# Designing a minibinder against a bacterial DUF4258 domain-containing protein

The site on this bacterial DUF4258 domain-containing protein poses a problem of mixed chemistry. Its strands present aliphatic and aromatic side chains among polar and charged ones, so a binder has to cover greasy surface without stranding groups that need water or a hydrogen-bond partner.

Target sequence: MAEQKELNRVKLIISEDTRHLMEKRHILDEDIQRVINYAEATGSKLLIRHTGHYLAYHRPVSVTYWVEYLPRDDGFMVYNTYSHRMEINEEVKE

The starting binder, 64 residues long: DESYFSKEEIESIFSNAGLSKSIIEALIKLIEEDPKIIFAILYILYKAGKLDEKVFNDTFEPEN

Predicted structure:
């Protein structure tokens, strides 16, 4: 029961324009929350120097979701999101 | 009207990553429709080991 609320701790701040993109692209709040939760837990994110925003991706099932975001005191500001079905493989390090 | 890279810069970055001319032209059209997509493409190329390190360091700051 406590773990059912893990995604609720990732509070999203989403503008009307970004909400419209989500509806057009069939992306749910839960999809974005999963990306941000993964990125924050693992550090798998990059800061875009030009905008000062983080960019992260995650493939929880069969769809890879991308989120551009910034942590704030009251949640995570979402600047852009999109998805695709391709799997992104990391270069192997030894 | 937001532009993060010139068309010439994009063509050079993608050509150096080994992308074909037809793929580069298609990607440029996508970037013209949504300029922020360039960053996801660069991230993908980086993960594939195909992005010039100077371009990566000029574009992104890794989080520790």
């Amino acid at each position: 029961m406590a773990e059912q609320k893990e995604l609720n701790r990732v509070k999203l701040i989403i503008s009307e324009d970004t909400r419209h993109l989500m509806e057009k692209r069939h992306i749910l709040d839960e999809d974005i929350q999963r990306v941000i939760n993964y990125a924050e837990a693992t550090g798998s994110k990059l800061l875009i120097r030009h905008t000062g925003h983080y960019l992260a991706y995650h493939r929880p099932v069969s769809v890879t979701y991308w989120v551009e975001y910034l942590p704030r005191d009251d949640g995570f500001m979402v600047y852009n999101t999109y998805s695709h079905r391709m799997e992104i493989n990391e270069e192997v390090k030894e | 009207d937001e532009s993060y890279f010139s068309k010439e810069e994009i063509e050079s970055i993608f050509s150096n990553a080994g992308l074909s001319k037809s793929i580069i032209e298609a990607l440029i059209k996508l970037i013209e429709e949504d300029p922020k997509i360039i960053f996801a493409i660069l991230y993908i190329l980086y993960k594939a080991g195909k992005l010039d390190e100077k371009v990566f360091n000029d574009t992104f700051e890794p989080e520790n």

At the outset, the binder's third helix lays Phe39, Ala40, Tyr43 and Ile44 across the target's Leu46, Ile48, Trp66, Tyr82 and their neighbours. Binder residues 57 to 61 run alongside target Leu47 and Arg49, and binder Asp34 forms a salt bridge with target Arg25.

All structures and outcomes here come from computational prediction, with nothing measured at the bench. Each design makes swaps in the best binder so far, called the reference, and is compared with it.

1. Phe39→Ile + Tyr43→Phe reduces predicted binding. Both sit in helix 3, where Ile39 keeps target Ile48 and adds Leu55, while Phe43 retains the tyrosine's packing partners. The binder's tail lets go of target Lys45, but other contacts appear, so the cause is unclear.

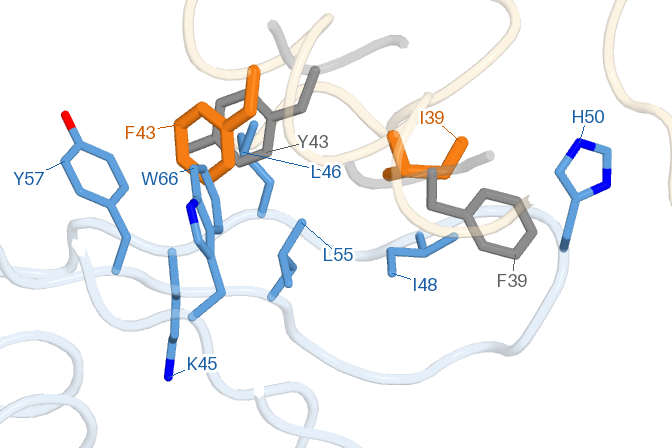
Phe39→Ile + Tyr43→Phe near target Leu46, Ile48, Leu55 and Trp66, with old side chains gray, new ones orange and target residues blue. Here and below, any dashes link polar atoms that lie close in one sampled model; the discussion ignores those that don't recur across predictions.

2. Ile44→Val + Glu63→Asp leaves predicted binding about the same. Valine, one carbon smaller, still reaches target Trp66 and Ile88 from helix 3. In the tail, the shorter acid loses target Lys45, which suggests that this contact matters little.

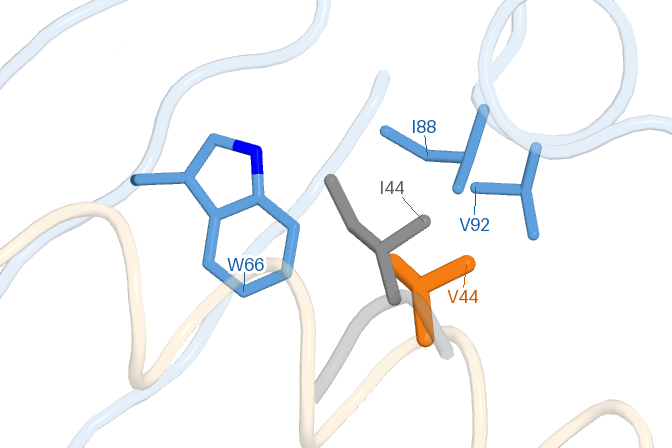
Ile44→Val beside target Trp66 and Ile88.

3. With Tyr4→Phe + Phe60→Tyr, predicted affinity holds steady. Both loop rings keep their partners, target His50 for position 4 and target Leu46 and Ile48 for position 60. Each site appears to accept a ring with or without a hydroxyl.

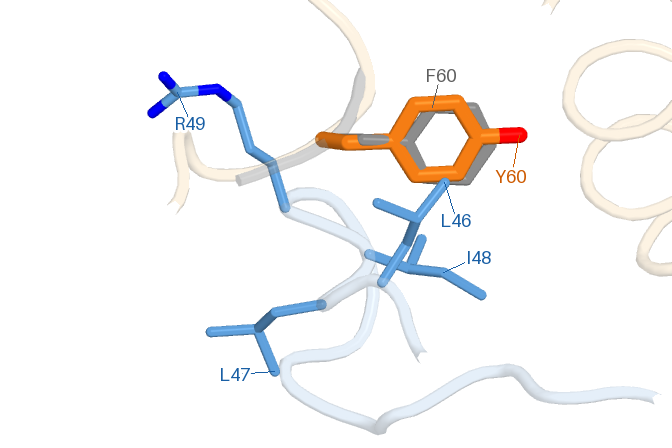
Phe60→Tyr against target Leu46, Ile48 and Arg49.

4. Lys47→Phe + Glu63→Ile weakens the modelled interaction. Lys47 in helix 3 only grazes target Tyr57, whereas phenylalanine rests against Tyr57 and Glu90. Ile63 spreads from target Lys45 onto Leu47 and Tyr54. The extra packing does not explain the decline; perhaps these peripheral positions are too exposed to reward hydrophobic groups.

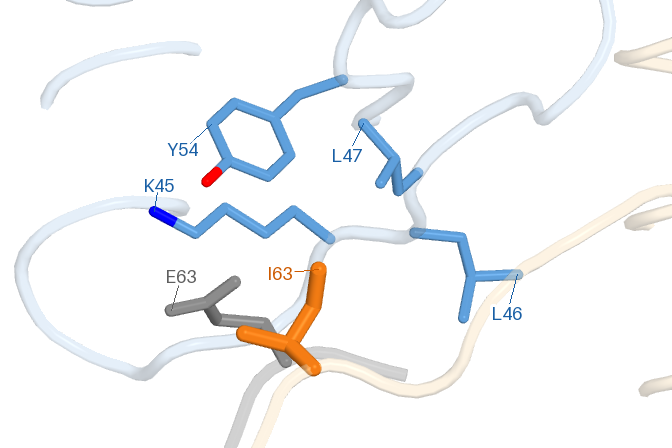
Glu63→Ile among target Lys45, Leu47 and Tyr54.

5. Phe39→Val + Phe60→Met makes predicted affinity fall sharply. The binder can no longer be placed reliably, so there are no new contacts to interpret. Both original rings lie against target Ile48, and removing them together plausibly dismantles a shared hydrophobic cluster.

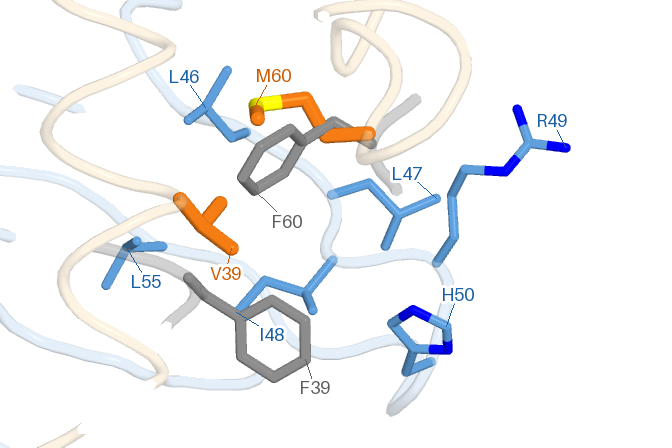
Phe39→Val + Phe60→Met with target Leu46, Ile48 and His50.

6. After Phe39→Tyr + Phe56→Tyr, predicted binding is essentially unchanged. Tyr39 stays on target Ile48 and adds packing and a hydrogen bond to His50, while Tyr56 in helix 4 eases away from target Leu46. Gains and losses may cancel.

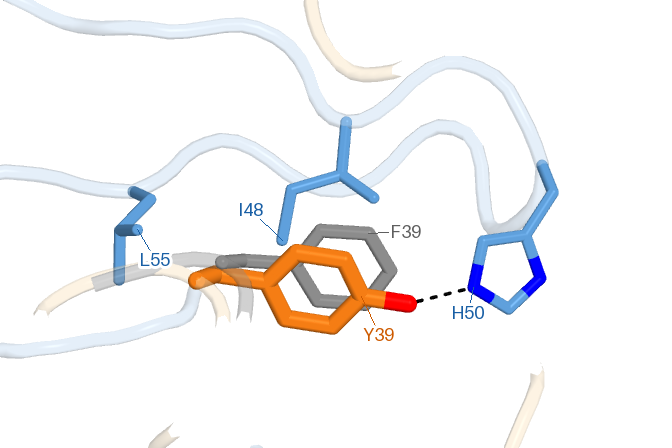
Phe39→Tyr near target Ile48 and His50.

7. Glu61→Met + Pro62→Met makes no clear difference to predicted affinity. Met61 gives up the salt bridge to target Arg49 but still lies along it and keeps the main-chain hydrogen bond with target Leu47. Position 62 remains marginal. The charge at 61 therefore looks dispensable.

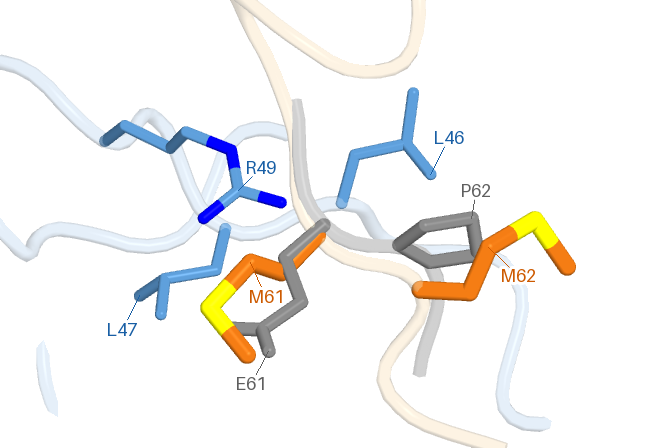
Glu61→Met + Pro62→Met alongside target Leu46, Leu47 and Arg49.

8. Lys36→Arg + Ala40→Asp leaves the modelled interaction about as strong as before. Arginine settles against target Asn80, which lysine only brushes. Asp40 keeps target Trp66 but loses Tyr82, and binder Ile37 picks up that ring, possibly compensating.

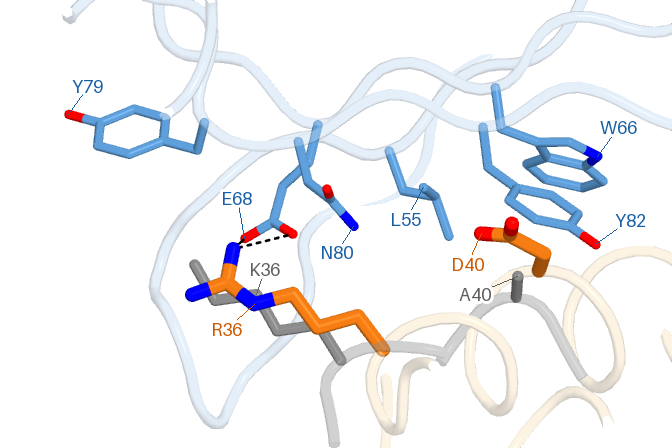
Lys36→Arg + Ala40→Asp facing target Trp66, Asn80 and Tyr82.

9. Ser3→Leu + Lys36→Ser greatly improves predicted binding, and this design becomes the reference. Ser36 in helix 3 hydrogen-bonds to target Asn80, as binder Asp34 now does too. Binder Ile37 gains target Tyr82, and binder Phe5 gains target His50. A short polar side chain may seat the helix better than a long, flexible cation. Leu3 has no stable contact, but an indirect contribution through its loop cannot be excluded.

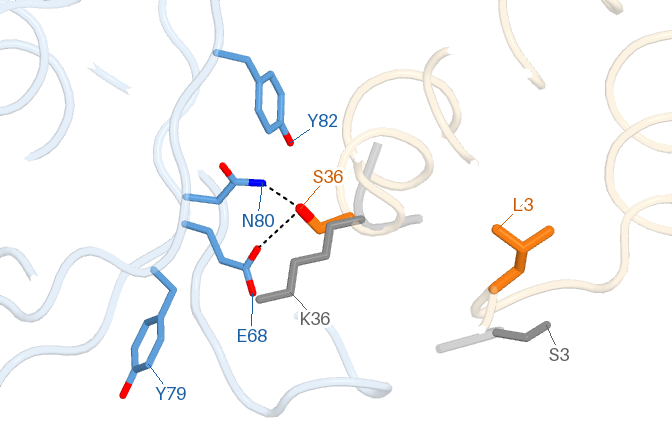
Ser3→Leu + Lys36→Ser, shown with target Glu68, Asn80 and Tyr82.

10. With Tyr4→Lys + Lys47→Gln, predicted affinity falls steeply. In the new reference, Tyr4 covers target His50 and Thr51, and Lys47 leans on target Ile88. Lys4 keeps only His50, neighbouring Phe5 disengages, and Gln47 merely skims target Tyr57. Packing thins in two places, and either could be responsible.

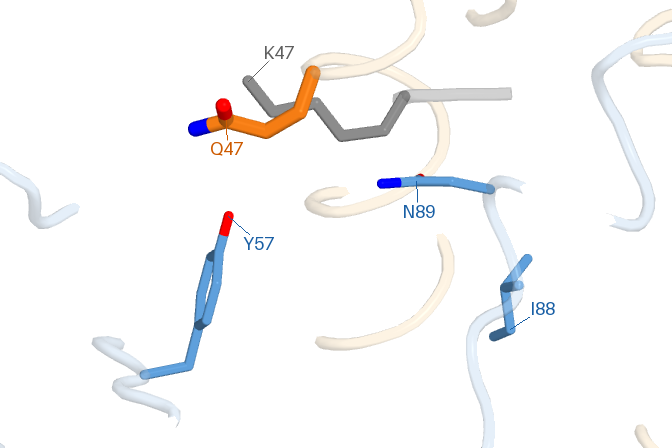
Lys47→Gln near target Tyr57 and Ile88.

11. Ala40→Pro + Ile44→Glu makes the modelled interaction much weaker. Pro40 adds target Leu55, while Glu44 loses target Ile88 and hydrogen-bonds to His84. That bond may not repay the cost of bringing a carboxylate onto hydrophobic surface, and proline, lacking an amide hydrogen, may also strain helix 3.

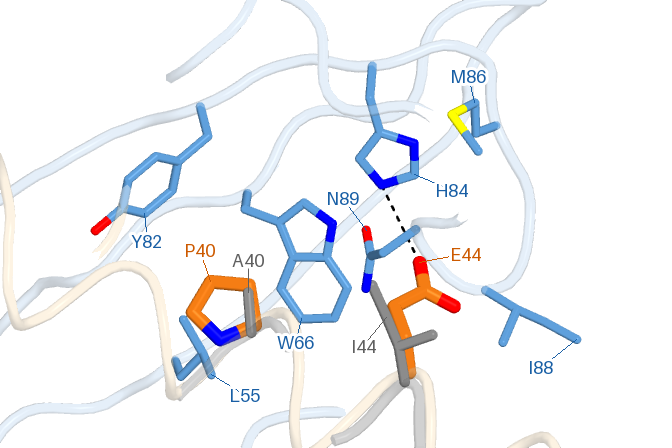
Ala40→Pro + Ile44→Glu over target Trp66, Tyr82, His84 and Ile88.

12. Ala40→Gly + Asp58→Thr keeps predicted binding level. Without its methyl group, position 40 trades packing against target Trp66 and Tyr82 for a backbone hydrogen bond to Tyr82, apparently an even exchange. Position 58 in helix 4 stays at the fringe of target Arg49 and His50.

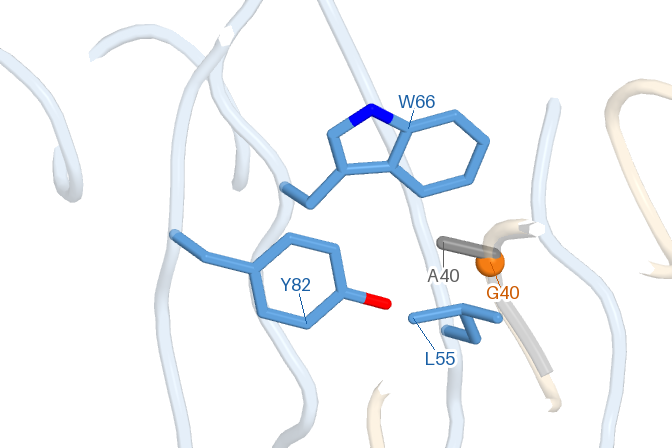
Ala40→Gly beside target Trp66 and Tyr82.

13. Phe39→His + Phe56→Asn strongly reduces predicted binding. His39 holds target Ile48 but not His50, and Asn56 leaves target Leu46. Binder Tyr4, Phe5 and Asp34 also shed contacts. Since tyrosines are tolerated at both positions, the likely problem is replacing large rings with smaller, more polar groups.

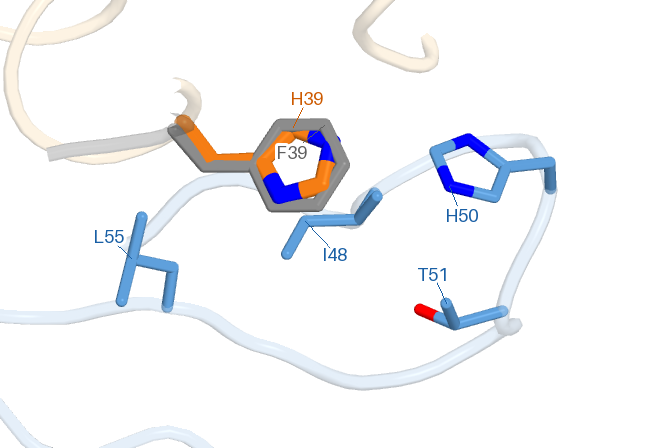
Phe39→His with target Ile48, His50 and Thr51.

14. With Ile10→Met + Glu63→Gln, predicted affinity rises, and both swaps pass into the reference. Position 10 in helix 1 has no lasting target contact before or after, and Gln63 sits more loosely by target Lys45 than the glutamate does. Binder Thr59 gains target His50 as binder Phe56 loses target Leu46. A subtle repositioning is possible, but these contacts do not account for the gain.

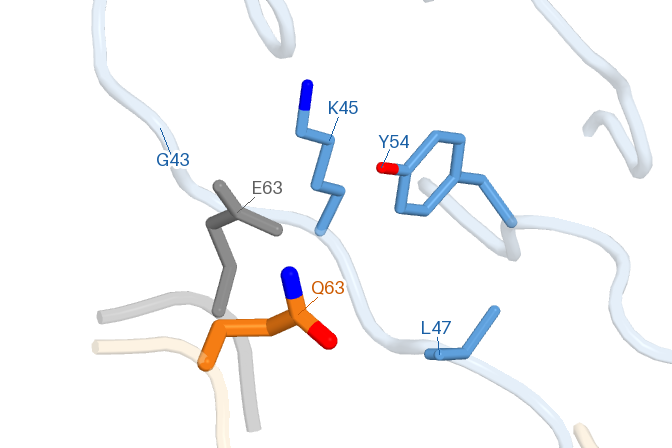
Glu63→Gln near target Lys45, Leu47 and Tyr54.

15. Phe60→Arg + Gln63→Ala weakens the modelled interaction severely, leaving no trustworthy binding geometry. Gln63 has little contact to lose, so suspicion falls on position 60, where a charged chain replaces the ring covering target Leu46 and Ile48. Design 5 points the same way.

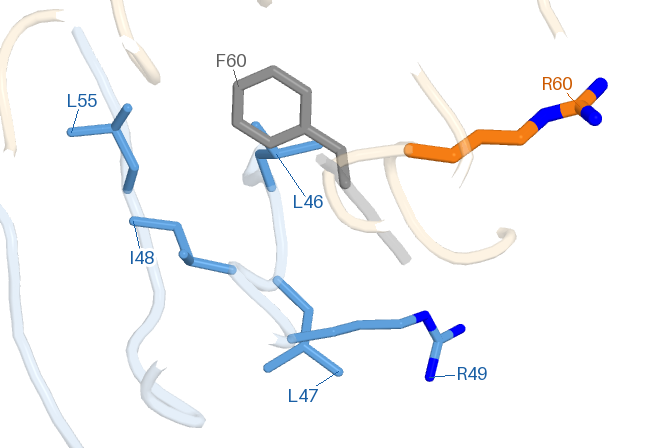
Phe60→Arg with target Leu46, Ile48 and Arg49.

16. After Ile44→Asn + Lys47→Arg, predicted binding is much reduced. Ile44 spans target Trp66, His84 and Ile88, whereas asparagine keeps only Trp66. Arg47 turns from target Ile88 and Glu90 to hydrogen-bond with Tyr57. Both swaps thus uncover target Ile88, a loss that the new polar contact seems unable to offset.

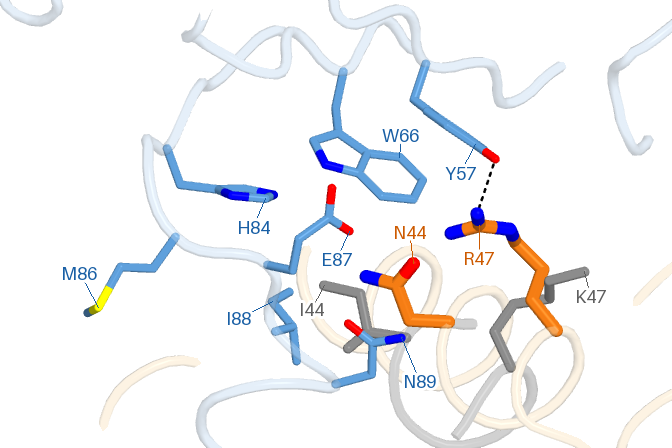
Ile44→Asn + Lys47→Arg among target Tyr57, Trp66, His84 and Ile88.

17. Ala40→Met + Gln63→Val lowers predicted affinity. Met40 keeps target Trp66 and Tyr82, and Val63 adds packing around target Leu47, but binder Ile44 loses target Ile88. As glycine and aspartate are tolerated at 40, methionine's greater bulk may be lifting the helix.

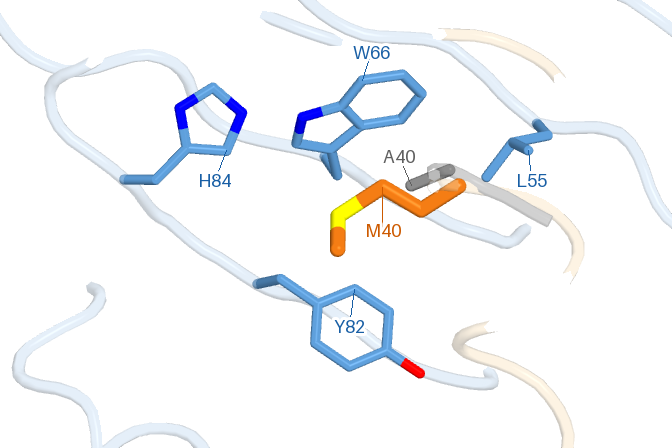
Ala40→Met against target Trp66 and Tyr82.

18. Asp34→Tyr + Lys47→Arg brings a large drop in predicted binding. Tyrosine in the loop before helix 3 forfeits both the salt bridge to target Arg25 and the hydrogen bond to target Asn80. Arg47 keeps target Ile88 and exchanges Glu90 for a bond to the Asn89 backbone. Losing the acid is a plausible cause, although Arg47 also features in design 16.

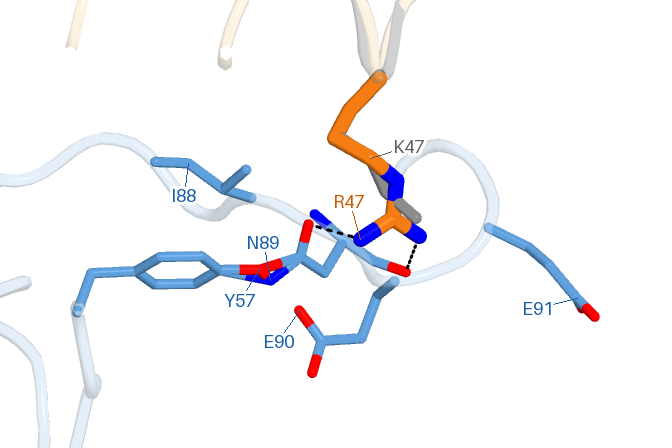
Lys47→Arg beside target Ile88, Asn89 and Glu90.

19. With Thr59→Trp + Glu61→Gln, the modelled interaction gets far weaker. Both main-chain hydrogen bonds survive, but Gln61 loses the salt bridge and packing with target Arg49, and binder Phe5 and Phe39 come off target His50. Design 7 argues against charge loss alone. The lost packing, or crowding of target His50 by the indole on helix 4, seems more likely.

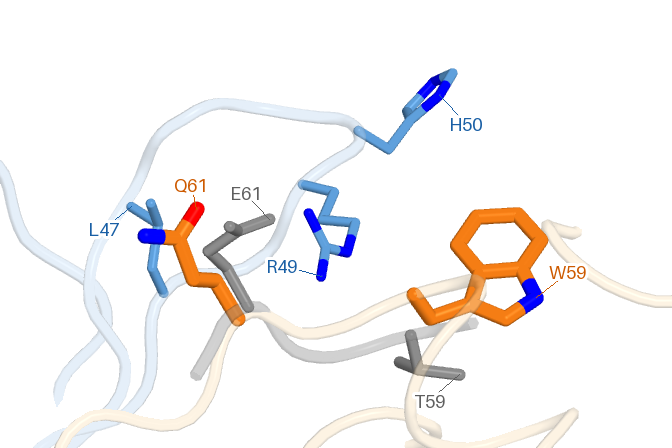
Thr59→Trp + Glu61→Gln along target Leu47, Arg49 and His50.

The best binder overall is design 14, carrying Ser3→Leu + Ile10→Met + Lys36→Ser + Glu63→Gln. Its predicted binding is far stronger than that of the start, and its interface is modelled with confidence.

Final sequence: DELYFSKEEMESIFSNAGLSKSIIEALIKLIEEDPSIIFAILYILYKAGKLDEKVFNDTFEPQN

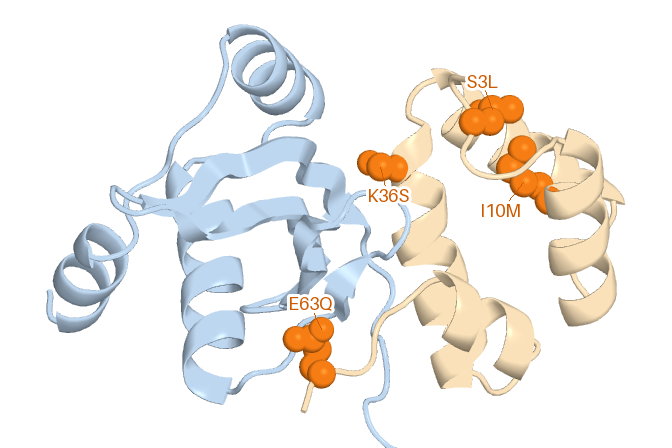
The whole final complex, with the target pale blue, the binder pale orange and side chains that differ from the start as orange spheres.

Because the swaps come in pairs, the preferences of single positions are inferences. The predictions favor a hydrophobic centre: phenylalanine or tyrosine at binder positions 39 and 60 around target Ile48, Tyr43 across target Leu46, Tyr57 and Trp66, and isoleucine or valine at 44 against target Trp66 and Ile88. Position 40 is best kept small, and positions 4 and 56 phenylalanine or tyrosine.

Around that centre, they favor binder Asp34 facing target Arg25, a short hydrogen-bonding serine at 36 by target Glu68 and Asn80, and lysine at 47 along target Ile88 and Glu90. Binder positions 59 and 61 pair with the target backbone, preferably with threonine at 59 and glutamate or methionine at 61 lying along target Arg49. The predictions argue against losing the ring at 60, polar groups at 44, proline or a long chain at 40, and great bulk at 59. No design that adds hydrophobic contact at 47 or 63 improves predicted binding.